# A nanobody on TorD: which side chains suit this surface?

What should a binder offer a surface that is greasy in one place and charged in the next? The target is TorD from Sutterella sp. AM11-39, a member of a chaperone family known for helping molybdenum enzymes mature. The site is built mostly from helices, with a short strand and some loops. Aromatic and aliphatic side chains lie close to lysines, a glutamate, a glutamine and a histidine, so a binder has to match nonpolar patches without stranding polar groups, and to place its charges with care. Every structure and every binding effect described here is a computed prediction; nothing has been measured.

The target sequence: MKQAYMDVVMKDRDAWNFHERAAKGADMIADWLADGAGEDKEETAAADFARAFLGAGVVNQVAAYPFESVYTSPTRLVMQDAYEAVRQLYHKYGFVKSEDCDLHEDHIALEIQFLAHLSGRAAKLFEEGKEAEACDVLRLQKTFIETHIENWVSRFCDDIRACPVSPFYKGWSYILEGFVFTLKGAIEDMLQECPS

The binder is a nanobody, a single antibody domain that reaches its target mainly through three loops, CDR1, CDR2 and CDR3. Its residues are numbered sequentially along the chain. The starting sequence: QVQLQESGGGLVQAGGSLRLSCAASGRTLSGYEMGWYRQAPGKERELVATILGNIMGFYADSVRGRFTIARDNAKNTVYLQMNSLNPEDTAVYYCNAGKLPGPLRRGEDYWGQGTQVTVSS

Backbone model:
Amino acid sequence: MKQAYMDVVMKDRDAWNFHERAAKGADMIADWLADGAGEDKEETAAADFARAFLGAGVVNQVAAYPFESVYTSPTRLVMQDAYEAVRQLYHKYGFVKSEDCDLHEDHIALEIQFLAHLSGRAAKLFEEGKEAEACDVLRLQKTFIETHIENWVSRFCDDIRACPVSPFYKGWSYILEGFVFTLKGAIEDMLQECPS
Amino acid sequence: QVQLQESGGGLVQAGGSLRLSCAASGRTLSGYEMGWYRQAPGKERELVATILGNIMGFYADSVRGRFTIARDNAKNTVYLQMNSLNPEDTAVYYCNAGKLPGPLRRGEDYWGQGTQVTVSS
């Protein structure tokens, strides 16, 4: 795990006060990073990542596999109906995985990246005075949150918090929940000013 | 402050290929959404492709399947590989680096000066 990734909360601690769950998660990360002298936090976080998200070394314990299809399919396997739905949605809207990316399309990282891009696209469309198009992007963003994030993210975050790992990823699980809630609320507020 | 310099433009026959490069100086590109935009004479500037991190690229319908955006953070450079070019791709291509505002930080938006791409029939 890169040091810059470990430090992001400490750089801008107050930036995470946008929601009470995000603030809670930021406090957990900050407290953990400040605790203990001589511990290799980067090495611990790397081991925790493998344990929590890849299932490494997990015996009779929870792992939090970071795919929508694991949480939404009857077989709890990757590359099921949610994977196909998200893949088709990315294709429809011109989003393509990089050739270097080995993550399946319904991985939380890709779904969050899609949301981030849609936010940027809407912002530029508003800046260009293309209000109707920007509003269509916001509607897509809201629908994606409702149908592809909210349907599983709470269960995913619960699994992270149940993992036998240090507070680092548990803190991020609270930040993720706060982020999703806040982003959706902001989109809904902006949409109230959009024509139907 | 970020300075962006495009290169790789030029004249190419229809069906040909070009690779545009955008080198950044002043700051590293990590954390920025990088993009290529184009503007043909008498038309509005339009989005061609963007990328955030190295995971996903977004492409306008008119270029999907023909163009590929990629970034090399070690060289602080973003690329646009343009294949199967047609005369409608003729435009000035601009590199963009953007970062959305956060709760305690302002947004950032930087543009290059552009590079001409001309596709002859």

How does this first parent sequence hold on? In the model, CDR2 does much of the work. Binder Met56 lies among target Tyr90, Phe95, Val96, Lys97 and Leu110, while the backbones of binder Ile55, Gly57 and Tyr59 hydrogen-bond with those of target Ser98, Val96 and Gly94. In CDR3, binder Asp109 forms a salt bridge with target Lys124. Each round below tests one substitution against the parent sequence of the moment.

1. Does Met56 to Glu, in CDR2, render the binder less effective at binding the target? Yes, far less effective, by prediction, and the parent sequence stays. Met56 rests against target Tyr90, Phe95, Val96, Lys97 and Leu110. With Glu there, the model no longer settles on a reliable placement, so no new contacts can be read. A likely reason is that a charged side chain is poorly matched to such largely nonpolar surroundings.

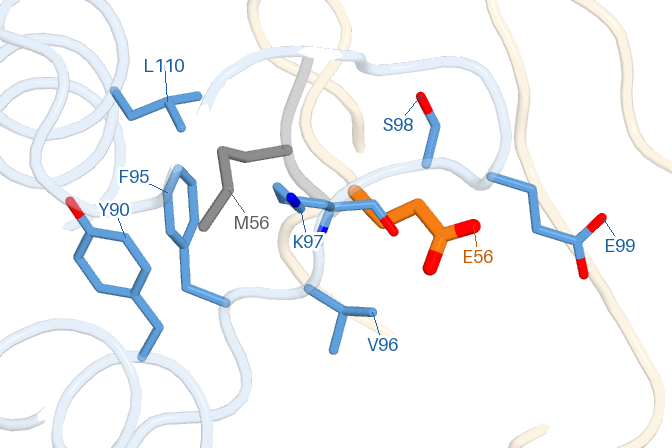
Met56 to Glu, with the old side chain in gray, the new one in orange and the target's residues, among them Tyr90, Phe95 and Leu110, in blue. The close-ups each come from a single predicted structure, whose polar contacts are dashed; the text goes by what most predictions agree on, which may be fewer bonds.

2. Is it correct to say that the Gly53 to Ser variant outperforms the parent sequence in binding the target? Correct; it is predicted to outperform it by a large margin, and it becomes the new parent. Gly53, in CDR2, has no side chain and makes no lasting contact with the target. Ser53 hydrogen-bonds to target Gln113 through both its backbone and its side chain. Some packing by binder Met56 and Leu100 is lost elsewhere. The gain plausibly comes from giving a polar target side chain a small polar partner.

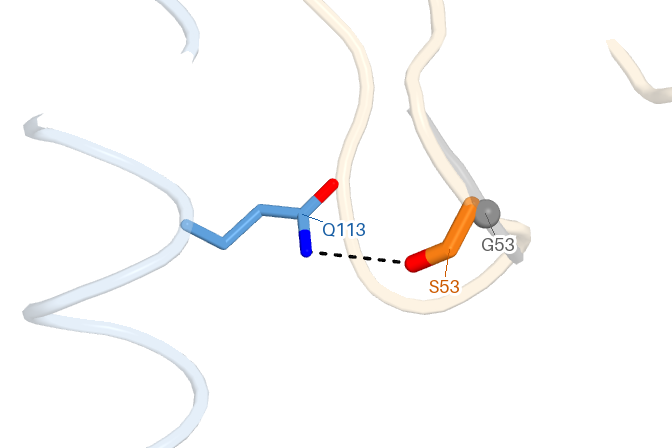
Gly53 to Ser, shown with target Gln113.

3. Choose one label for Tyr59 to Val: beneficial, detrimental, or neutral. Detrimental, according to the prediction, so the parent sequence with Ser53 is kept. Tyr59, at the end of CDR2, pairs backbone to backbone with target Gly94 and lays its side chain on target Val96. Val59 keeps the backbone pairing but loses the side-chain packing, and binder Arg64 also gives up its packing on Gly94 and Val96. Val is nonpolar too, so the shortfall is probably one of size: it is too small to cover what the ring covered.

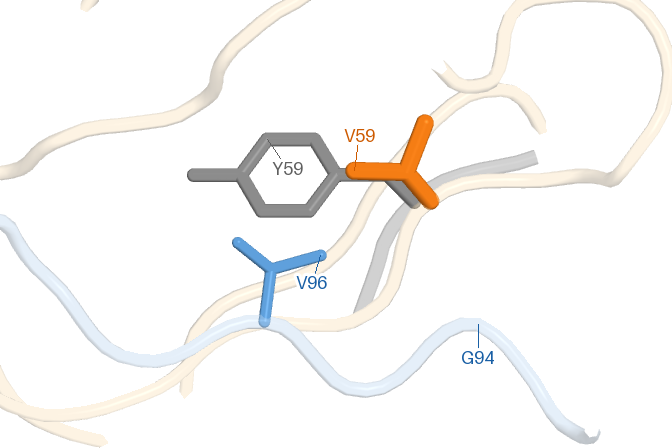
Tyr59 to Val, shown with target Gly94 and Val96.

4. Thinking about Ile55 to Thr for the binder: is it worth it? Not for binding; no real change is expected, and the parent sequence stands. Ile55, in the middle of CDR2, hydrogen-bonds to target Ser98 through its backbone and packs on target Leu110. Thr55 keeps the backbone bonds, exchanges the Leu110 contact for one with Cys101, and adds a hydrogen bond to Gln113. A polar contact gained for a nonpolar one lost may roughly balance out.

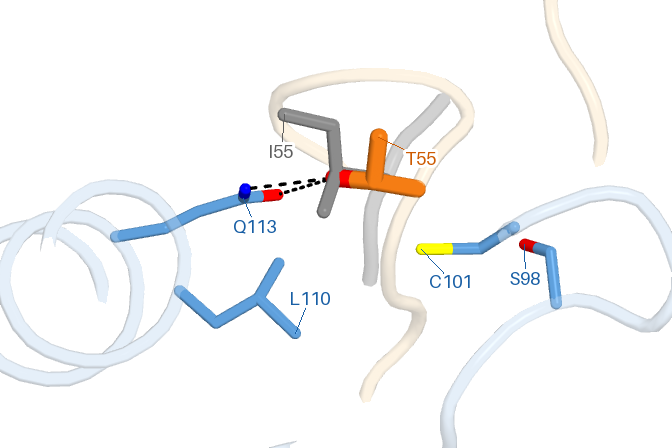
Ile55 to Thr, shown with target Ser98, Cys101, Leu110 and Gln113.

5. Does Thr50 to Val render the binder less effective at binding the target? No; the two are predicted to be about equally effective, and the parent sequence is unchanged. In this parent, Thr50 of CDR2 only grazes target His117, and Val50 does the same. Binder Glu33 and Leu104 each pick up a little packing, on target His117 and Ala15, with no visible benefit. Where a side chain has so little contact, exchanging its hydroxyl for a methyl group would be expected to matter little.

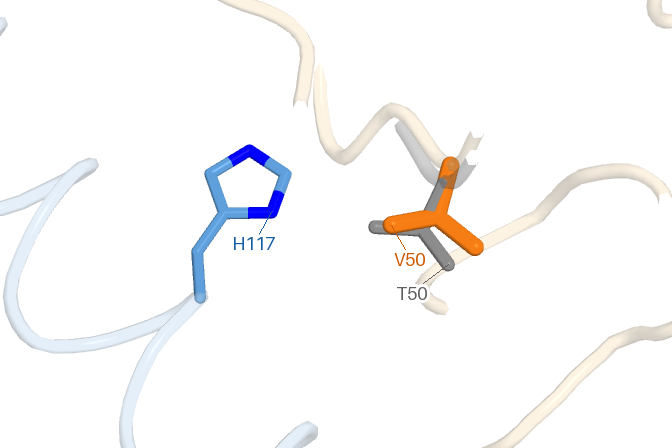
Thr50 to Val, shown with target His117.

6. Is it correct to say that the Ile55 to Phe variant outperforms the parent sequence in binding the target? Incorrect; it is predicted to underperform badly, and the parent sequence remains. Ile55 contributes backbone hydrogen bonds to target Ser98 and packing on target Leu110. For Phe55 the model finds no placement it can trust, so the fate of those contacts is unknown. Phe is as nonpolar as the site could ask for, so greasiness alone does not decide the matter, and the contacts leave the failure unexplained.

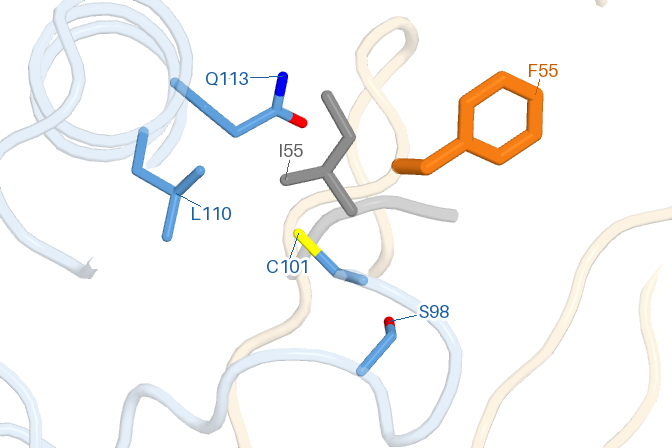
Ile55 to Phe, with the variant laid onto the earlier design's pose, beside target Ser98, Cys101, Leu110 and Gln113.

7. Choose one label for Leu52 to Asn: beneficial, detrimental, or neutral. Detrimental, the prediction says, and the parent sequence holds its place. Leu52, in CDR2, packs against target Gln113, Ala116 and His117. Asn52 merely brushes the same three residues and forms no hydrogen bond in return. Binder Glu33 also loses its hydrogen bond to His117, while Met56 and Phe58 shift their packing. The simplest inference is that a short polar side chain gives up nonpolar contact here without earning anything for it.

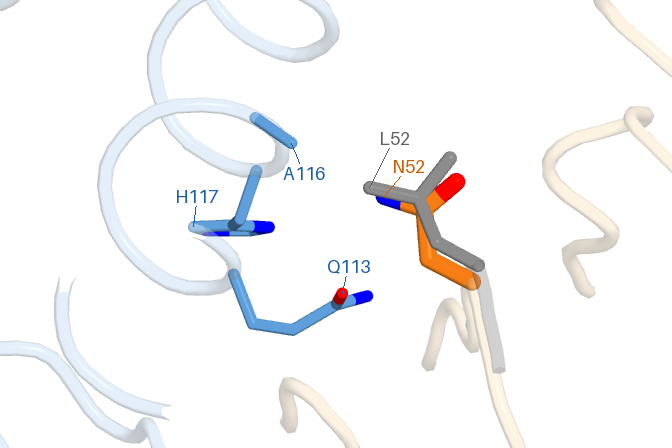
Leu52 to Asn, shown with target Gln113, Ala116 and His117.

8. And Leu52 to Tyr, at the same position: is it worth it? Probably not for binding; performance is expected to stay about level, so the parent sequence is retained. Tyr52 keeps the packing of Leu52 on target Gln113, Ala116 and His117, and its side chain adds a hydrogen bond to the backbone of Ala116. That extra bond brings no predicted gain, and the contacts do not say why. Unlike Asn, though, Tyr is large enough to preserve the packing.

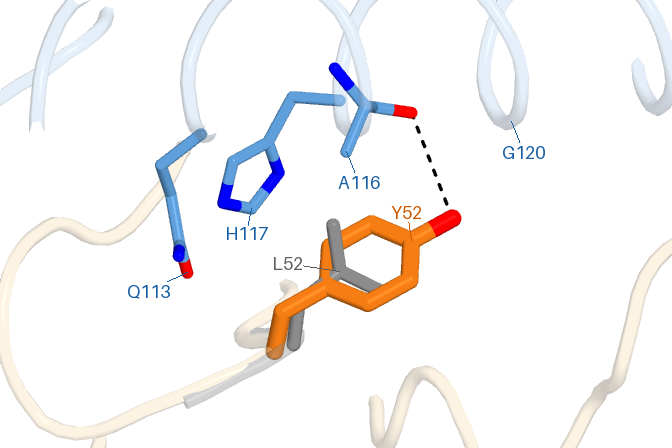
Leu52 to Tyr, shown with target Gln113, Ala116, His117 and Gly120.

9. Does Ile55 to Trp render the binder less effective at binding the target? No; it is predicted to be about equally effective, and the parent sequence carries on. Trp55 keeps the backbone pairing with target Ser98, though one of the two backbone hydrogen bonds goes. Its side chain spreads over target Cys101, Leu103, Ala109, Leu110 and Gln113, where Ile55 had packed on Leu110 alone. So much added contact without a gain is a caution against counting neighbors. Since Trp is tolerated and Phe is not, bulk by itself cannot be the rule at this position.

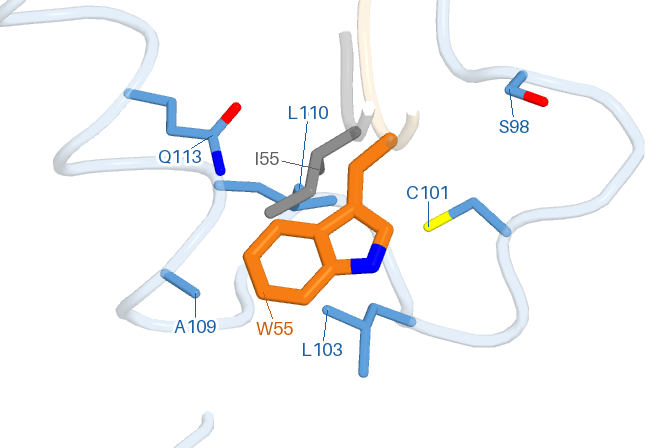
Ile55 to Trp, shown with target Ser98, Cys101, Leu103, Ala109, Leu110 and Gln113.

10. Is it correct to say that the Leu100 to Ile variant outperforms the parent sequence in binding the target? Incorrect; performance is predicted to be on par, and the parent sequence stays. Leu100, in CDR3, packs on target Gly120. Ile100 reaches Ala116 and Ser119 as well, and its CDR3 neighbors Pro103 and Leu104 gain contacts with target Phe179, Trp16 and Phe18. The two side chains are equal in size and similarly nonpolar, which fits a level result, even if the longer contact list might have suggested more.

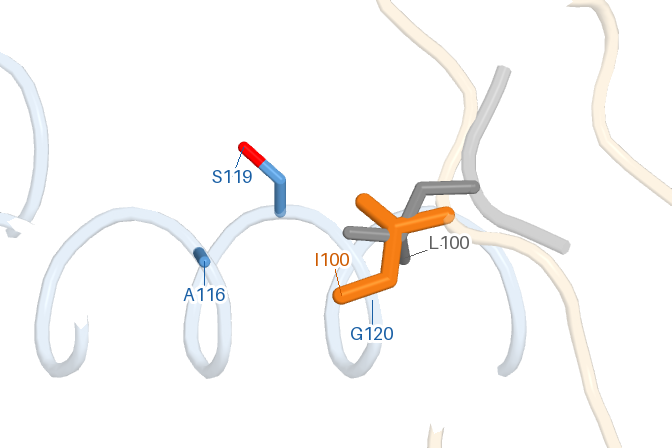
Leu100 to Ile, shown with target Ala116, Ser119 and Gly120.

11. Choose one label for Gly102 to Phe: beneficial, detrimental, or neutral. Beneficial, by prediction, and the variant becomes the new parent, now carrying Ser53 and Phe102. Gly102, in CDR3, makes no steady contact with the target. Phe102 packs on target Phe18, Phe179, Thr182 and Leu183. The likely reason is that a large nonpolar ring suits this mostly nonpolar patch, which glycine leaves unused.

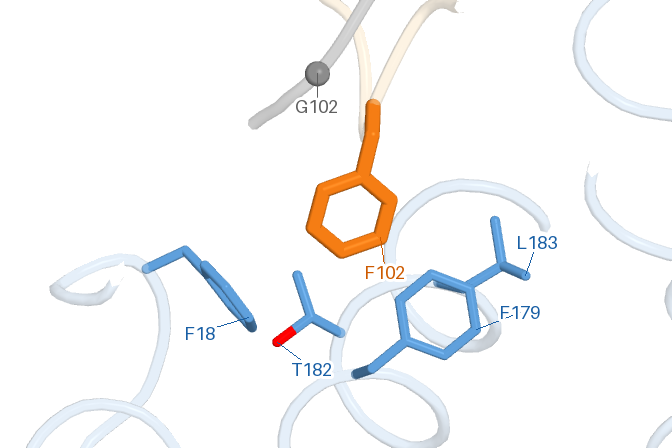
Gly102 to Phe, shown with target Phe18, Phe179, Thr182 and Leu183.

12. What about Leu104 to Tyr for the binder: is it worth it? Not for binding; no meaningful change is expected, and the parent sequence is kept. Leu104, in CDR3, packs on target Ala186. Tyr104 does so too and also touches Met190. The new side chain is larger and still able to pack, but it brings a polar hydroxyl with no hydrogen bond to show for it, which may be why the extra contact yields nothing.

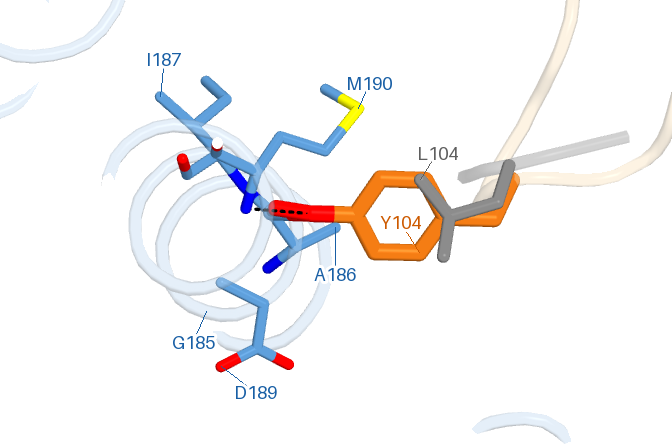
Leu104 to Tyr, shown with target Gly185, Ala186, Ile187, Asp189 and Met190.

13. Does Ser53 to Gly, which restores the original residue beside Phe102, render the binder less effective at binding the target? Yes, less effective, the prediction indicates, and the parent sequence keeps its serine. Ser53 hydrogen-bonds to target Gln113, whereas Gly53 scarcely meets it. Without a side chain, glycine cannot supply that side-chain hydrogen bond, the probable source of the loss. The position has now been tested in both directions, and serine is favored each time.

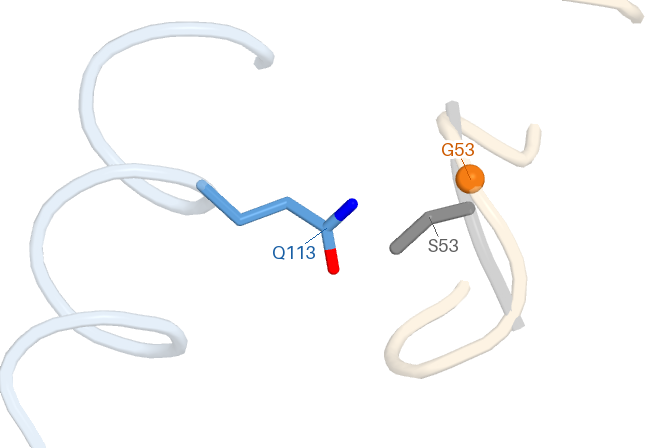
Ser53 to Gly, shown with target Gln113.

14. Is it correct to say that the Pro103 to Arg variant outperforms the parent sequence in binding the target? Incorrect; it is predicted to underperform, and the parent sequence is unchanged. Pro103, in CDR3, packs on target Thr182 and Ala186. Arg103 has only a faint contact with Ala186, and nearby binder Pro101 loses its packing on Ser119. Arg brings a positive charge that finds no partner in the model, a plausible reason for the drop.

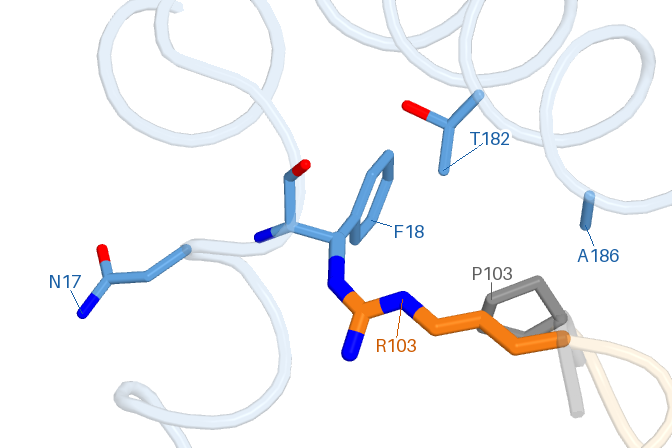
Pro103 to Arg, shown with target Asn17, Phe18, Thr182 and Ala186.

15. Choose one label for Met56 to Gln: beneficial, detrimental, or neutral. Detrimental, and strongly so in the prediction; the parent sequence keeps its methionine. Met56 packs on target Tyr90, Phe95 and Leu110. With Gln56, as with Glu earlier, the model reaches no dependable placement. Gln is close to Met in size and carries no charge, so polarity itself looks like the likelier problem among these mainly nonpolar neighbors.

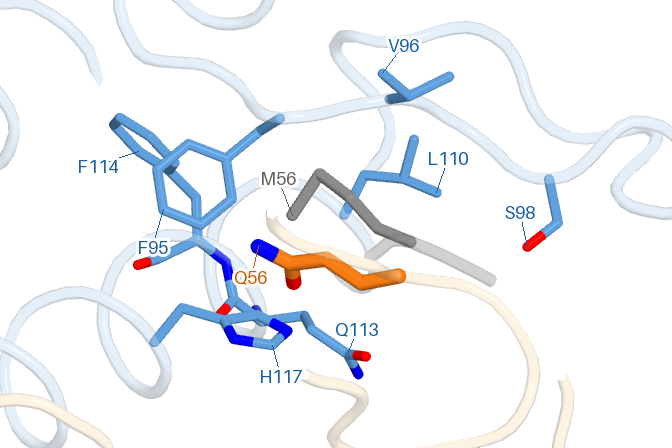
Met56 to Gln, with the variant laid onto the earlier design's pose, beside target residues including Phe95, Val96, Leu110 and Phe114.

16. Leu52 to Ile is a small change of shape: is it worth it for the binder? Probably, yes. A gain in binding is predicted, and the variant becomes the new parent. In this parent Leu52 packs on target Gln113 only; Ile52 packs on Gln113, Ala116 and His117. Elsewhere, binder Met56 gains a backbone hydrogen bond to target Ser98, and contacts in CDR3 rearrange, with Arg106 coming close to the like-charged Lys124. Size and polarity barely change, so the fuller packing is the best available clue, though not a firm one.

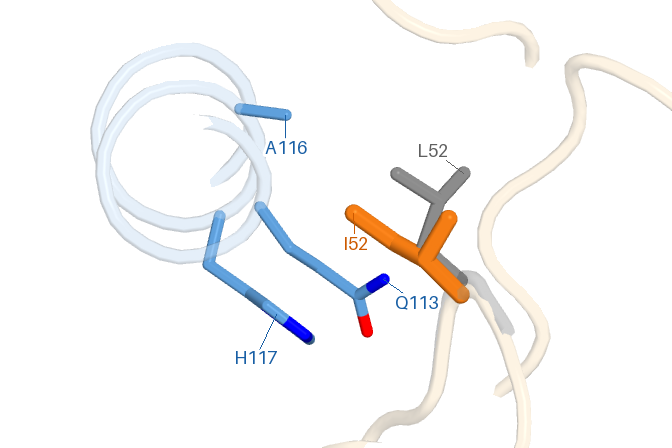
Leu52 to Ile, shown with target Gln113, Ala116 and His117.

17. Does Tyr59 to Phe render the binder less effective at binding the target? No; it is predicted to be about equally effective, so the parent sequence stands. Phe59 keeps both the backbone pairing with target Gly94 and the packing on Val96. Set beside the loss seen with Val, this suggests that the ring matters here and the hydroxyl does not.

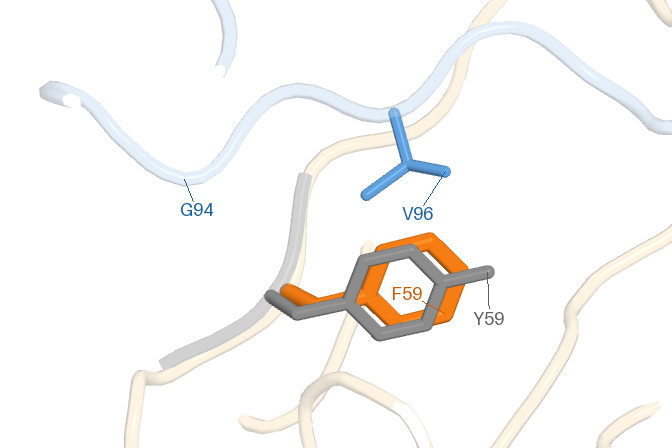
Tyr59 to Phe, shown with target Gly94 and Val96.

Which sequence comes out best? It is the one carrying Ser53, Phe102 and Ile52, predicted to bind far better than the starting design. The final sequence: QVQLQESGGGLVQAGGSLRLSCAASGRTLSGYEMGWYRQAPGKERELVATIISNIMGFYADSVRGRFTIARDNAKNTVYLQMNSLNPEDTAVYYCNAGKLPFPLRRGEDYWGQGTQVTVSS

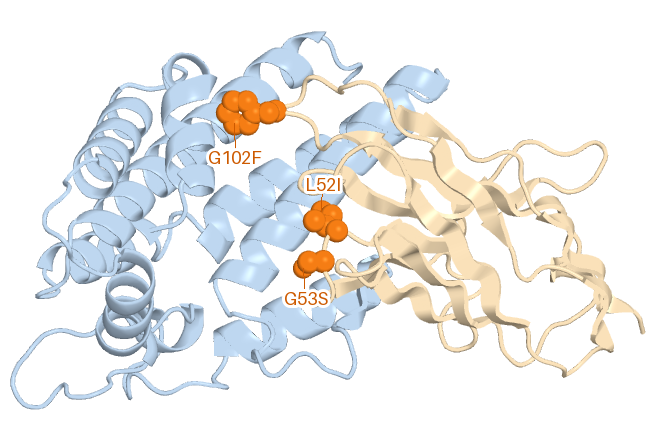
The whole final complex, with the target in pale blue, the binder in pale orange and the side chains that differ from the start as orange spheres.

What, then, does this target want from a binder? The predictions favor a CDR2 that lies along target residues 94 to 98 and holds them through its backbone, with side chains fitted to what lies on either side. Position 56 needs a nonpolar side chain; methionine serves, and both polar replacements fail badly. Position 59 favors an aromatic ring, with or without a hydroxyl. Position 53 favors serine, facing target Gln113. Position 52 favors a side chain that can pack: isoleucine is best of those tried, leucine and tyrosine are about level, and asparagine is worse. Position 55 accepts isoleucine, threonine or tryptophan but not phenylalanine, a pattern the contacts do not explain.

In CDR3, the predictions favor phenylalanine at 102 against target Phe18 and Phe179, and proline rather than arginine at 103. Positions 100 and 104 tolerate the one change tried at each, as does position 50 in CDR2. The final model also shows salt bridges from binder Asp109 to target Lys124 and from binder Arg106 to target Glu127, but no round tests them, so their worth remains open. What to avoid is clearer: polar or charged groups set against the nonpolar patches, and the assumption that more contacts must mean better binding.